Q: The target is a Rhodobacterales protein containing a GreA/GreB transcription elongation factor C-terminal domain, and the binder is a nanobody.

Target sequence: MRTSNEMAIFAGRSGNEAAAIDSRAFASVETMRPLQSFLSKRDFWHLQELRRECAAIEGGVFPLLSHLIRAKLQDAYILNPKEEAGNVATLGSRVTYSIRGTAPQSRTLFDHGFAHDQGGIPIKTFLGVTLLGMKVGQTVQLLNASGTTEPLELVAIPWQVEAK

Starting nanobody: QVQLQESGGGLVQPGGSLRLSCTASESIRSLDSVGWYRQISGKERELVARISIGDGSTDYSDSVKGRFTITRDNTKNTVYLQMNSLKRGDTAVYYCNARGITFYDSEDIWGQGTQVTVSS

Computed backbone of the complex, before any changes:
């Protein structure tokens, strides 16, 4: 299956993207084996809430994202408070990451699209959901709209809100 | 592509009220959020209020808290901004913004803007 992976042009479109997204992306999500993710109790329950919210939205990337979240939650390791020592990406973390080996970017993971002018990554994206629960140094496969994957590395967590 | 149509702007005296409407050309149920921004003459565009389509949570700038209320009507694909206790400092062009979510990021869709003028 070699269609569209060189043409990730479907990423970046508005709420009709799900109808235009290659059916291979849906099949890829259903067959992906989730890599181990490391979630605080707070982030685990937040993702459960997000999964239900995304499942209720009919268009855009949200139906597909709901499936990704479900897969991520199935094999998640739940951190205790002592294990949340700053090397795992949590909600509110500023993360430095690289896609496909390109120059790293630093952006903040947040749970709503309201963050004023911060250039953050909304958790309600494939990138945001994939980054949440990664450990520094981990590389995972990030799904794109063409149904193929590309490597995503979590390089650093320059800043993080303390877990409470 | 989603297009946004604002309405409800106009001239009002201090202490008065207006309700702005933002109607989307397609269902807002596929959007992450819809909000209102304003541009006061000589200043940069600033957030006024925003509502999440999924869970209905809201966010307001400090300057409008307690005076403005954002609501949605999913069946009409419309988001409203009720503006009460208007002040001269609220005079601005008000823009509707819809945020769509892509695979890796978000994108903004803007209305054309509607003028609100608070003057006696």
């Amino acid at each position: 299956m070699r269609t569209s992976n060189e043409m990730a042009i479907f990423a970046g479109r508005s709420g009709n993207e799900a109808a235009a997204i290659d059916s291979r992306a849906f099949a890829s999500v259903e067959t992906m084996r989730p890599l181990q993710s490391f979630l605080s109790k707070r982030d685990f329950w937040h993702l459960q809430e997000l999964r239900r919210e995304c499942a209720a939205i009919e268009g855009g990337v949200f139906p597909l994202l709901s499936h990704l979240i479900r897969a991520k939650l199935q094999d998640a390791y739940i951190l205790n408070p002592k294990e949340e020592a700053g090397n795992v990406a949590t909600l509110g973390s500023r993360v430095t990451y690289s896609i496909r080996g390109t120059a790293p970017q630093s952006r903040t993971l947040f749970d709503h699209g309201f963050a004023h002018d911060q250039g953050g990554i909304p958790i309600k994206t494939f990138l945001g959901v994939t980054l949440l629960g990664m450990k520094v140094g981990q590389t995972v496969q990030l799904l794109n709209a063409s149904g193929t994957t590309e490597p995503l590395e979590l390089v650093a967590i320059p800043w993080q809100v303390e877990a409470k | 592509q989603v297009q946004l149509q604002e309405s409800g702007g106009g001239l009002v005296q201090p202490g008065g009220s207006l309700r702005l409407s933002c109607t989307a050309s397609e269902s807002i149920r596929s959007l992450d959020s819809v909000g209102w921004y304003r541009q006061i003459s000589g200043k940069e565009r600033e957030l006024v209020a925003r509502i999440s389509i999924g869970d209905g949570s809201t966010d307001y700038s400090d300057s409008v808290k307690g005076r403005f209320t954002i609501t949605r009507d999913n069946t009409k694909n419309t988001v409203y901004l009720q503006m009460n206790s208007l002040k001269r400092g609220d005079t601005a062009v008000y823009y509707c913004n819809a945020r769509g979510i892509t695979f890796y990021d978000s994108e903004d869709i803007w209305g054309q803007g509607t003028q609100v003028t608070v003057s006696s």

Where do they meet?

A: All structures and binding effects here are computed, not measured, and numbering is sequential along each chain. CDR3 lies against a hydrophobic target surface that includes V61, F62, F126, L127 and L142. CDR1 and CDR2 reach its more polar surroundings, near target K124 and E53.

Q: What does D59S in CDR2 do?

A: Predicted affinity is essentially unchanged. The pose shifts, but serine rests against target F114 as aspartate does, suggesting that this contact needs no charge. The starting design remains the reference.

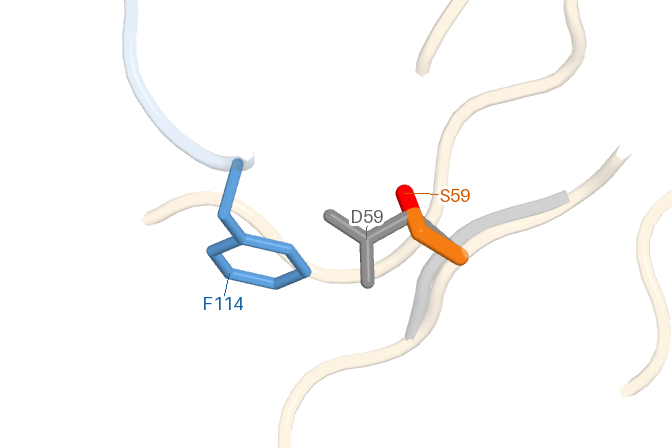
D59S beside target F114, with the old binder laid onto the new pose, the old side chain gray, the new one orange and the target blue. Only one of the repeated predictions is pictured each time, with dashes for its possible hydrogen bonds; the text counts only contacts that most of the models share.

Q: And D32N+R99Y, in CDR1 and CDR3?

A: The pair is computed to be strongly unfavorable. In the reference, binder D32 forms a salt bridge with target K124, and binder R99 hydrogen-bonds to the backbone of target G113. Removing their charges may undermine these links, but the variant has no reliable pose to inspect.

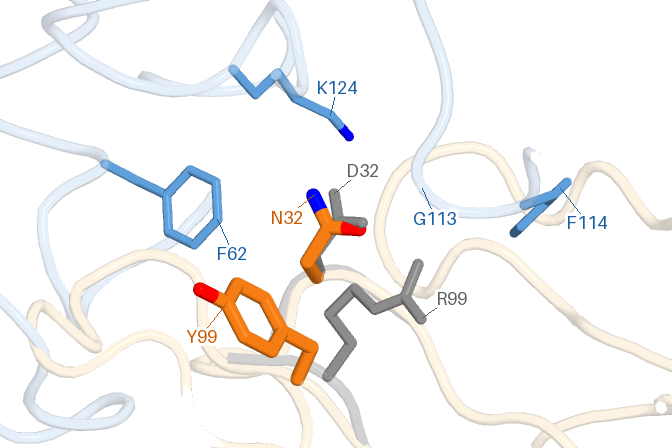
D32N+R99Y laid onto the earlier pose, near target G113 and K124.

Q: What about G54A+D55R+R99Y+F103V, across CDR2 and CDR3?

A: Predicted affinity is far lower, and the binding geometry is uncertain. Binder G54 and D55 sit by target E53, where arginine might relieve repulsion. However, the variant gives up the arginine that bonds to target G113, and the ring that lies against target V61, F126 and L143. No single replacement can be blamed.

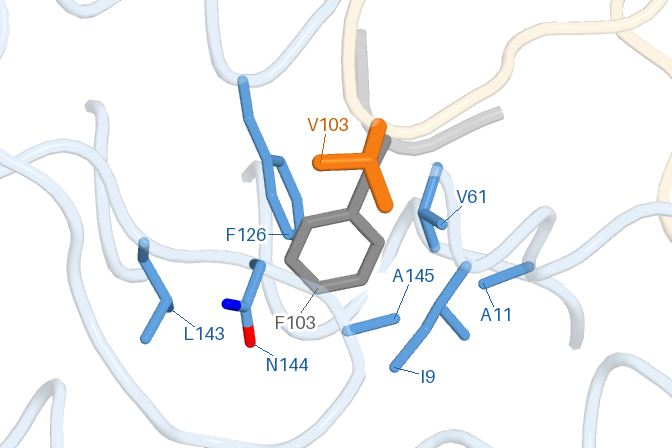
F103V among target V61, F126, L143 and A145.

Q: How does G100I+T102W in CDR3 fare?

A: It is computed to be favorable and becomes the reference. Binder T102 only grazes the target, whereas tryptophan packs against target A11 in a shifted pose. Binder position 100 has no stable contact before or after, though isoleucine could stiffen the loop. Either replacement might supply the gain.

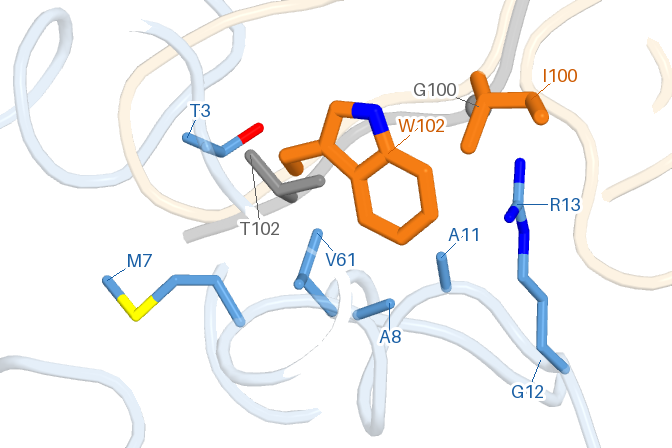
G100I+T102W with target M7, A11, G12 and V61.

Q: What happens with S30G+L31S+I101R+D105G, in CDR1 and CDR3?

A: Predicted affinity is much lower, with no trustworthy pose. In the reference, binder I101 nestles against target V61, F62 and T125, and binder D105 pairs with target R107. Putting a charge on that largely nonpolar patch and deleting the salt bridge are plausible costs. The CDR1 replacements alter lighter contacts around target G59 and I57.

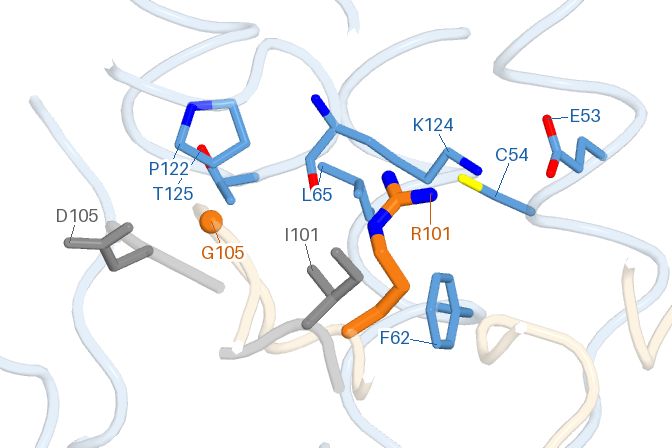
I101R+D105G laid onto the earlier pose, with target F62, P122 and T125.

Q: And G54W+F103Y, in CDR2 and CDR3?

A: This variant is computed to be very unfavorable. Tryptophan gains packing against target C54, I57, F62 and K124, but tyrosine loses phenylalanine's contact with target V61 and its backbone hydrogen bond to target L127. The pose moves, and the salt bridge from binder R29 to target E58 also goes. The added packing apparently cannot repay these losses.

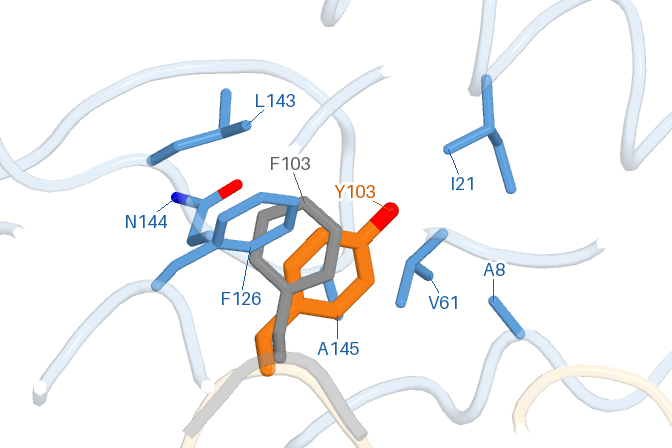
F103Y near target V61, F126, L143 and N144.

Q: What comes of S30K+D55K+W102L+F103I, spanning all three loops?

A: Predicted affinity is lower. Binder K55 gains a salt bridge to target E49, and binder L102 meets target R13 instead of A11. Binder K30, however, loses the contact with target G59, while binder I103 bonds to the backbone of target A11 in place of L127. That rearrangement may outweigh the new charge pair.

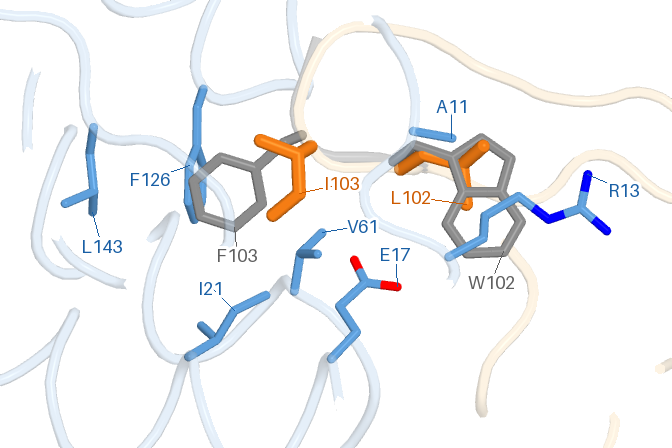
W102L+F103I with target A11, R13 and F126.

Q: What does F103A in CDR3 do alone?

A: Predicted affinity is higher, so the reference now carries G100I+T102W+F103A. Alanine keeps the backbone hydrogen bonds to target F126 and L127 and still touches F126 and A145. The ring's other contacts go, as does a bond from binder Y104 to target L143, but binder W102 gains packing against target R2 and M7. Backbone pairing seems to matter more here than bulk, and the smaller residue may let its neighbor settle.

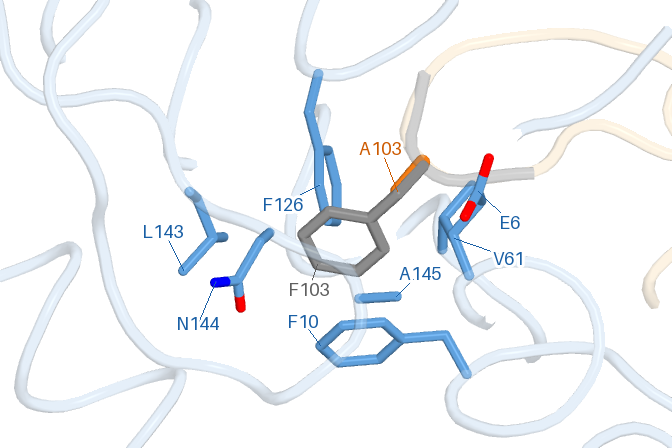
F103A beside target V61, F126 and A145.

Q: How about L31F+D32W+R99H+I101F, in CDR1 and CDR3?

A: The set is computed to be highly unfavorable, and no dependable pose emerges. Binder L31 has little contact to lose, but the variant removes the acid facing target K124 and the arginine bonding to target H112 and G113. Phenylalanine may also be too large for isoleucine's place against target V61 and F62.

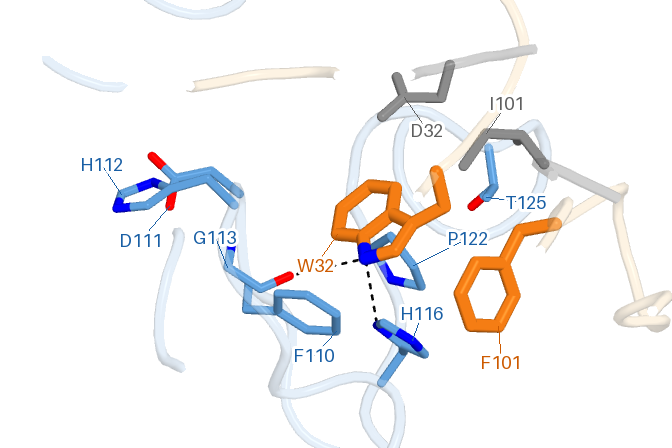
D32W+I101F with target H112, G113, P122 and T125.

Q: And A103G+D105K, both in CDR3?

A: Predicted affinity is far lower, leaving the pose unresolved. Glycine could loosen the backbone that pairs with target F126 and L127. Lysine puts a positive charge where aspartate pairs with target R107, potentially turning attraction into repulsion.

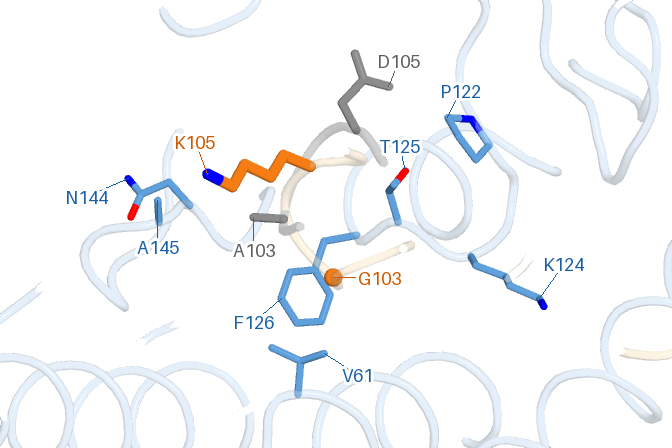
A103G+D105K near target T125, F126 and A145.

Q: What is the effect of S30D in CDR1?

A: On this reference it is computed to be strongly unfavorable. Serine rests against target G59, and the aspartate variant cannot be placed reliably. A carboxylate is costly to shield from water without a partner, but the contacts do not establish a cause.

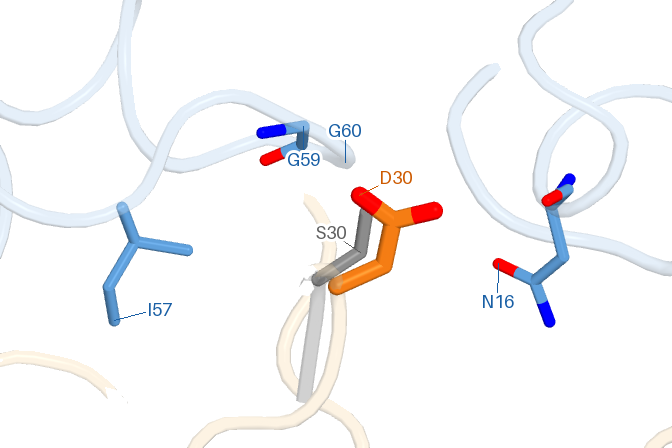
S30D laid onto the earlier pose, near target I57, G59 and G60.

Q: What about E26T+E107Q, in CDR1 and CDR3?

A: Predicted affinity is much lower, again without a credible pose. Binder E26 lies near the like charge of target E17, so neutralizing it might be expected to help. Binder E107, though, forms a salt bridge with target R2. Losing that may dominate, although the effects are not separated.

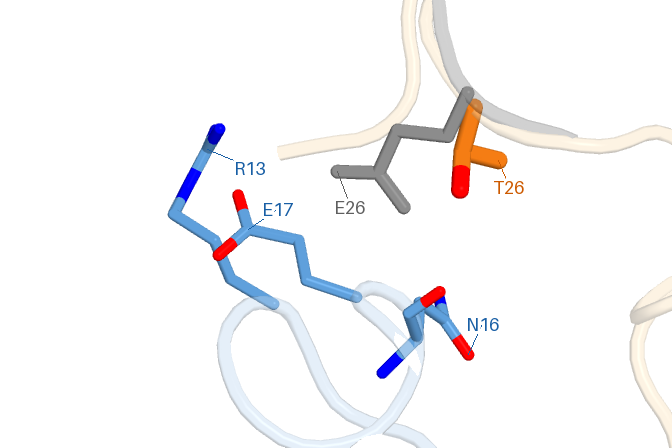
E26T laid onto the earlier pose, beside target R13, N16 and E17.

Q: How does D32E+D55R+W102T+A103T compare, across all three loops?

A: It is computed to be unfavorable. Binder E32 keeps the salt bridge to target K124 but approaches the negative target E53, while binder R55 pairs with target E49. Binder T103 preserves the backbone pairing. Binder T102 loses tryptophan's packing against target R2, M7, A11 and G12, a plausible source of the decline.

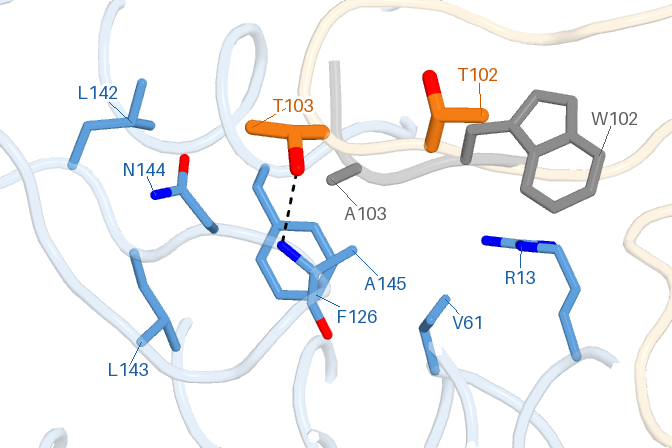
W102T+A103T with target F126, L142, N144 and A145.

Q: And R50Q+I101G+A103Y+D108Q, in CDR2 and CDR3?

A: Predicted affinity is far lower, and the model finds no convincing arrangement. Glycine strips away the side chain covering target V61 and F62, and tyrosine may disturb the pairing with target F126 and L127. Binder R50 contacts target F114 and binder D108 only brushes target H116; their share is unknown.

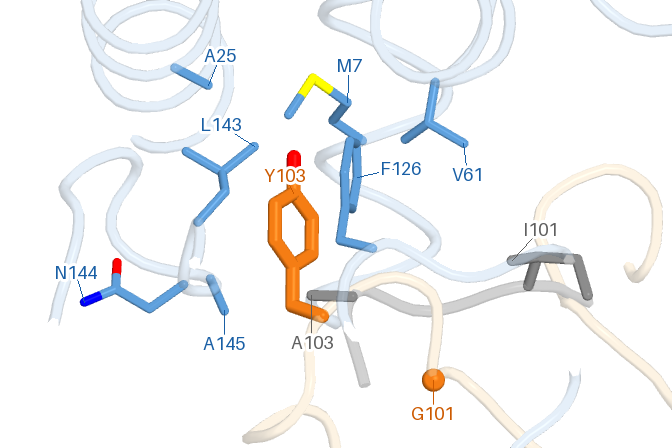
I101G+A103Y among target V61, F126, L143 and A145.

Q: What does S30D+S52I+I53T+D108E give, across all three loops?

A: This combination is computed to be favorable and becomes the reference. In a shifted pose, binder D30 forms a salt bridge with target R2 and a hydrogen bond to the backbone of target G59. Binder T53 gains packing against target I57, while binder R50 leaves target F114. Binder I52 and E108 make little or no contact. Since S30D alone is computed to be strongly unfavorable, its companions may allow a pose in which the aspartate finds partners.

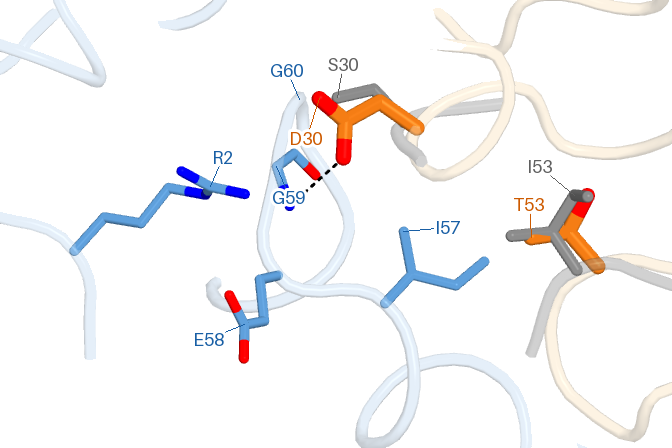
S30D+I53T with target R2, I57 and G59.

Q: Which design comes out best overall?

A: The one carrying S30D+S52I+I53T+G100I+T102W+F103A+D108E. Its predicted affinity is far higher than the starting design's, and its interface is modelled with confidence.

Its sequence: QVQLQESGGGLVQPGGSLRLSCTASESIRDLDSVGWYRQISGKERELVARIITGDGSTDYSDSVKGRFTITRDNTKNTVYLQMNSLKRGDTAVYYCNARIIWAYDSEEIWGQGTQVTVSS

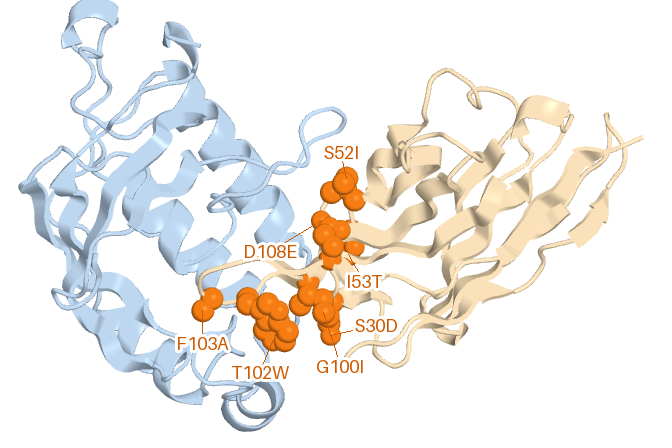
The whole final complex, with the target pale blue, the binder pale orange and side chains that differ from the start as orange spheres.

Q: So what does this target want from a binder?

A: The predictions favor an interface centered on CDR3. Binder I101 supplies an aliphatic side chain for target V61 and F62, and binder W102 offers a broad ring to the target's N-terminal region, at A18 in the final pose. Binder A103 is small and pairs its backbone with target F126 and L127. Binder Y104, never varied, packs against target I99, L127 and L142 and hydrogen-bonds to target E150.

Around that core, they favor keeping binder D32 for target K124, binder D105 for target R107 and binder R99 for target H112. An aspartate at binder position 30 is favored only alongside other replacements, here S52I+I53T+D108E.

They argue against removing those charges, putting a charge, a ring or glycine at binder position 101, and disrupting the backbone pairing at 103. Most of these warnings come from combined replacements, so each is an inference about what lowers predicted affinity.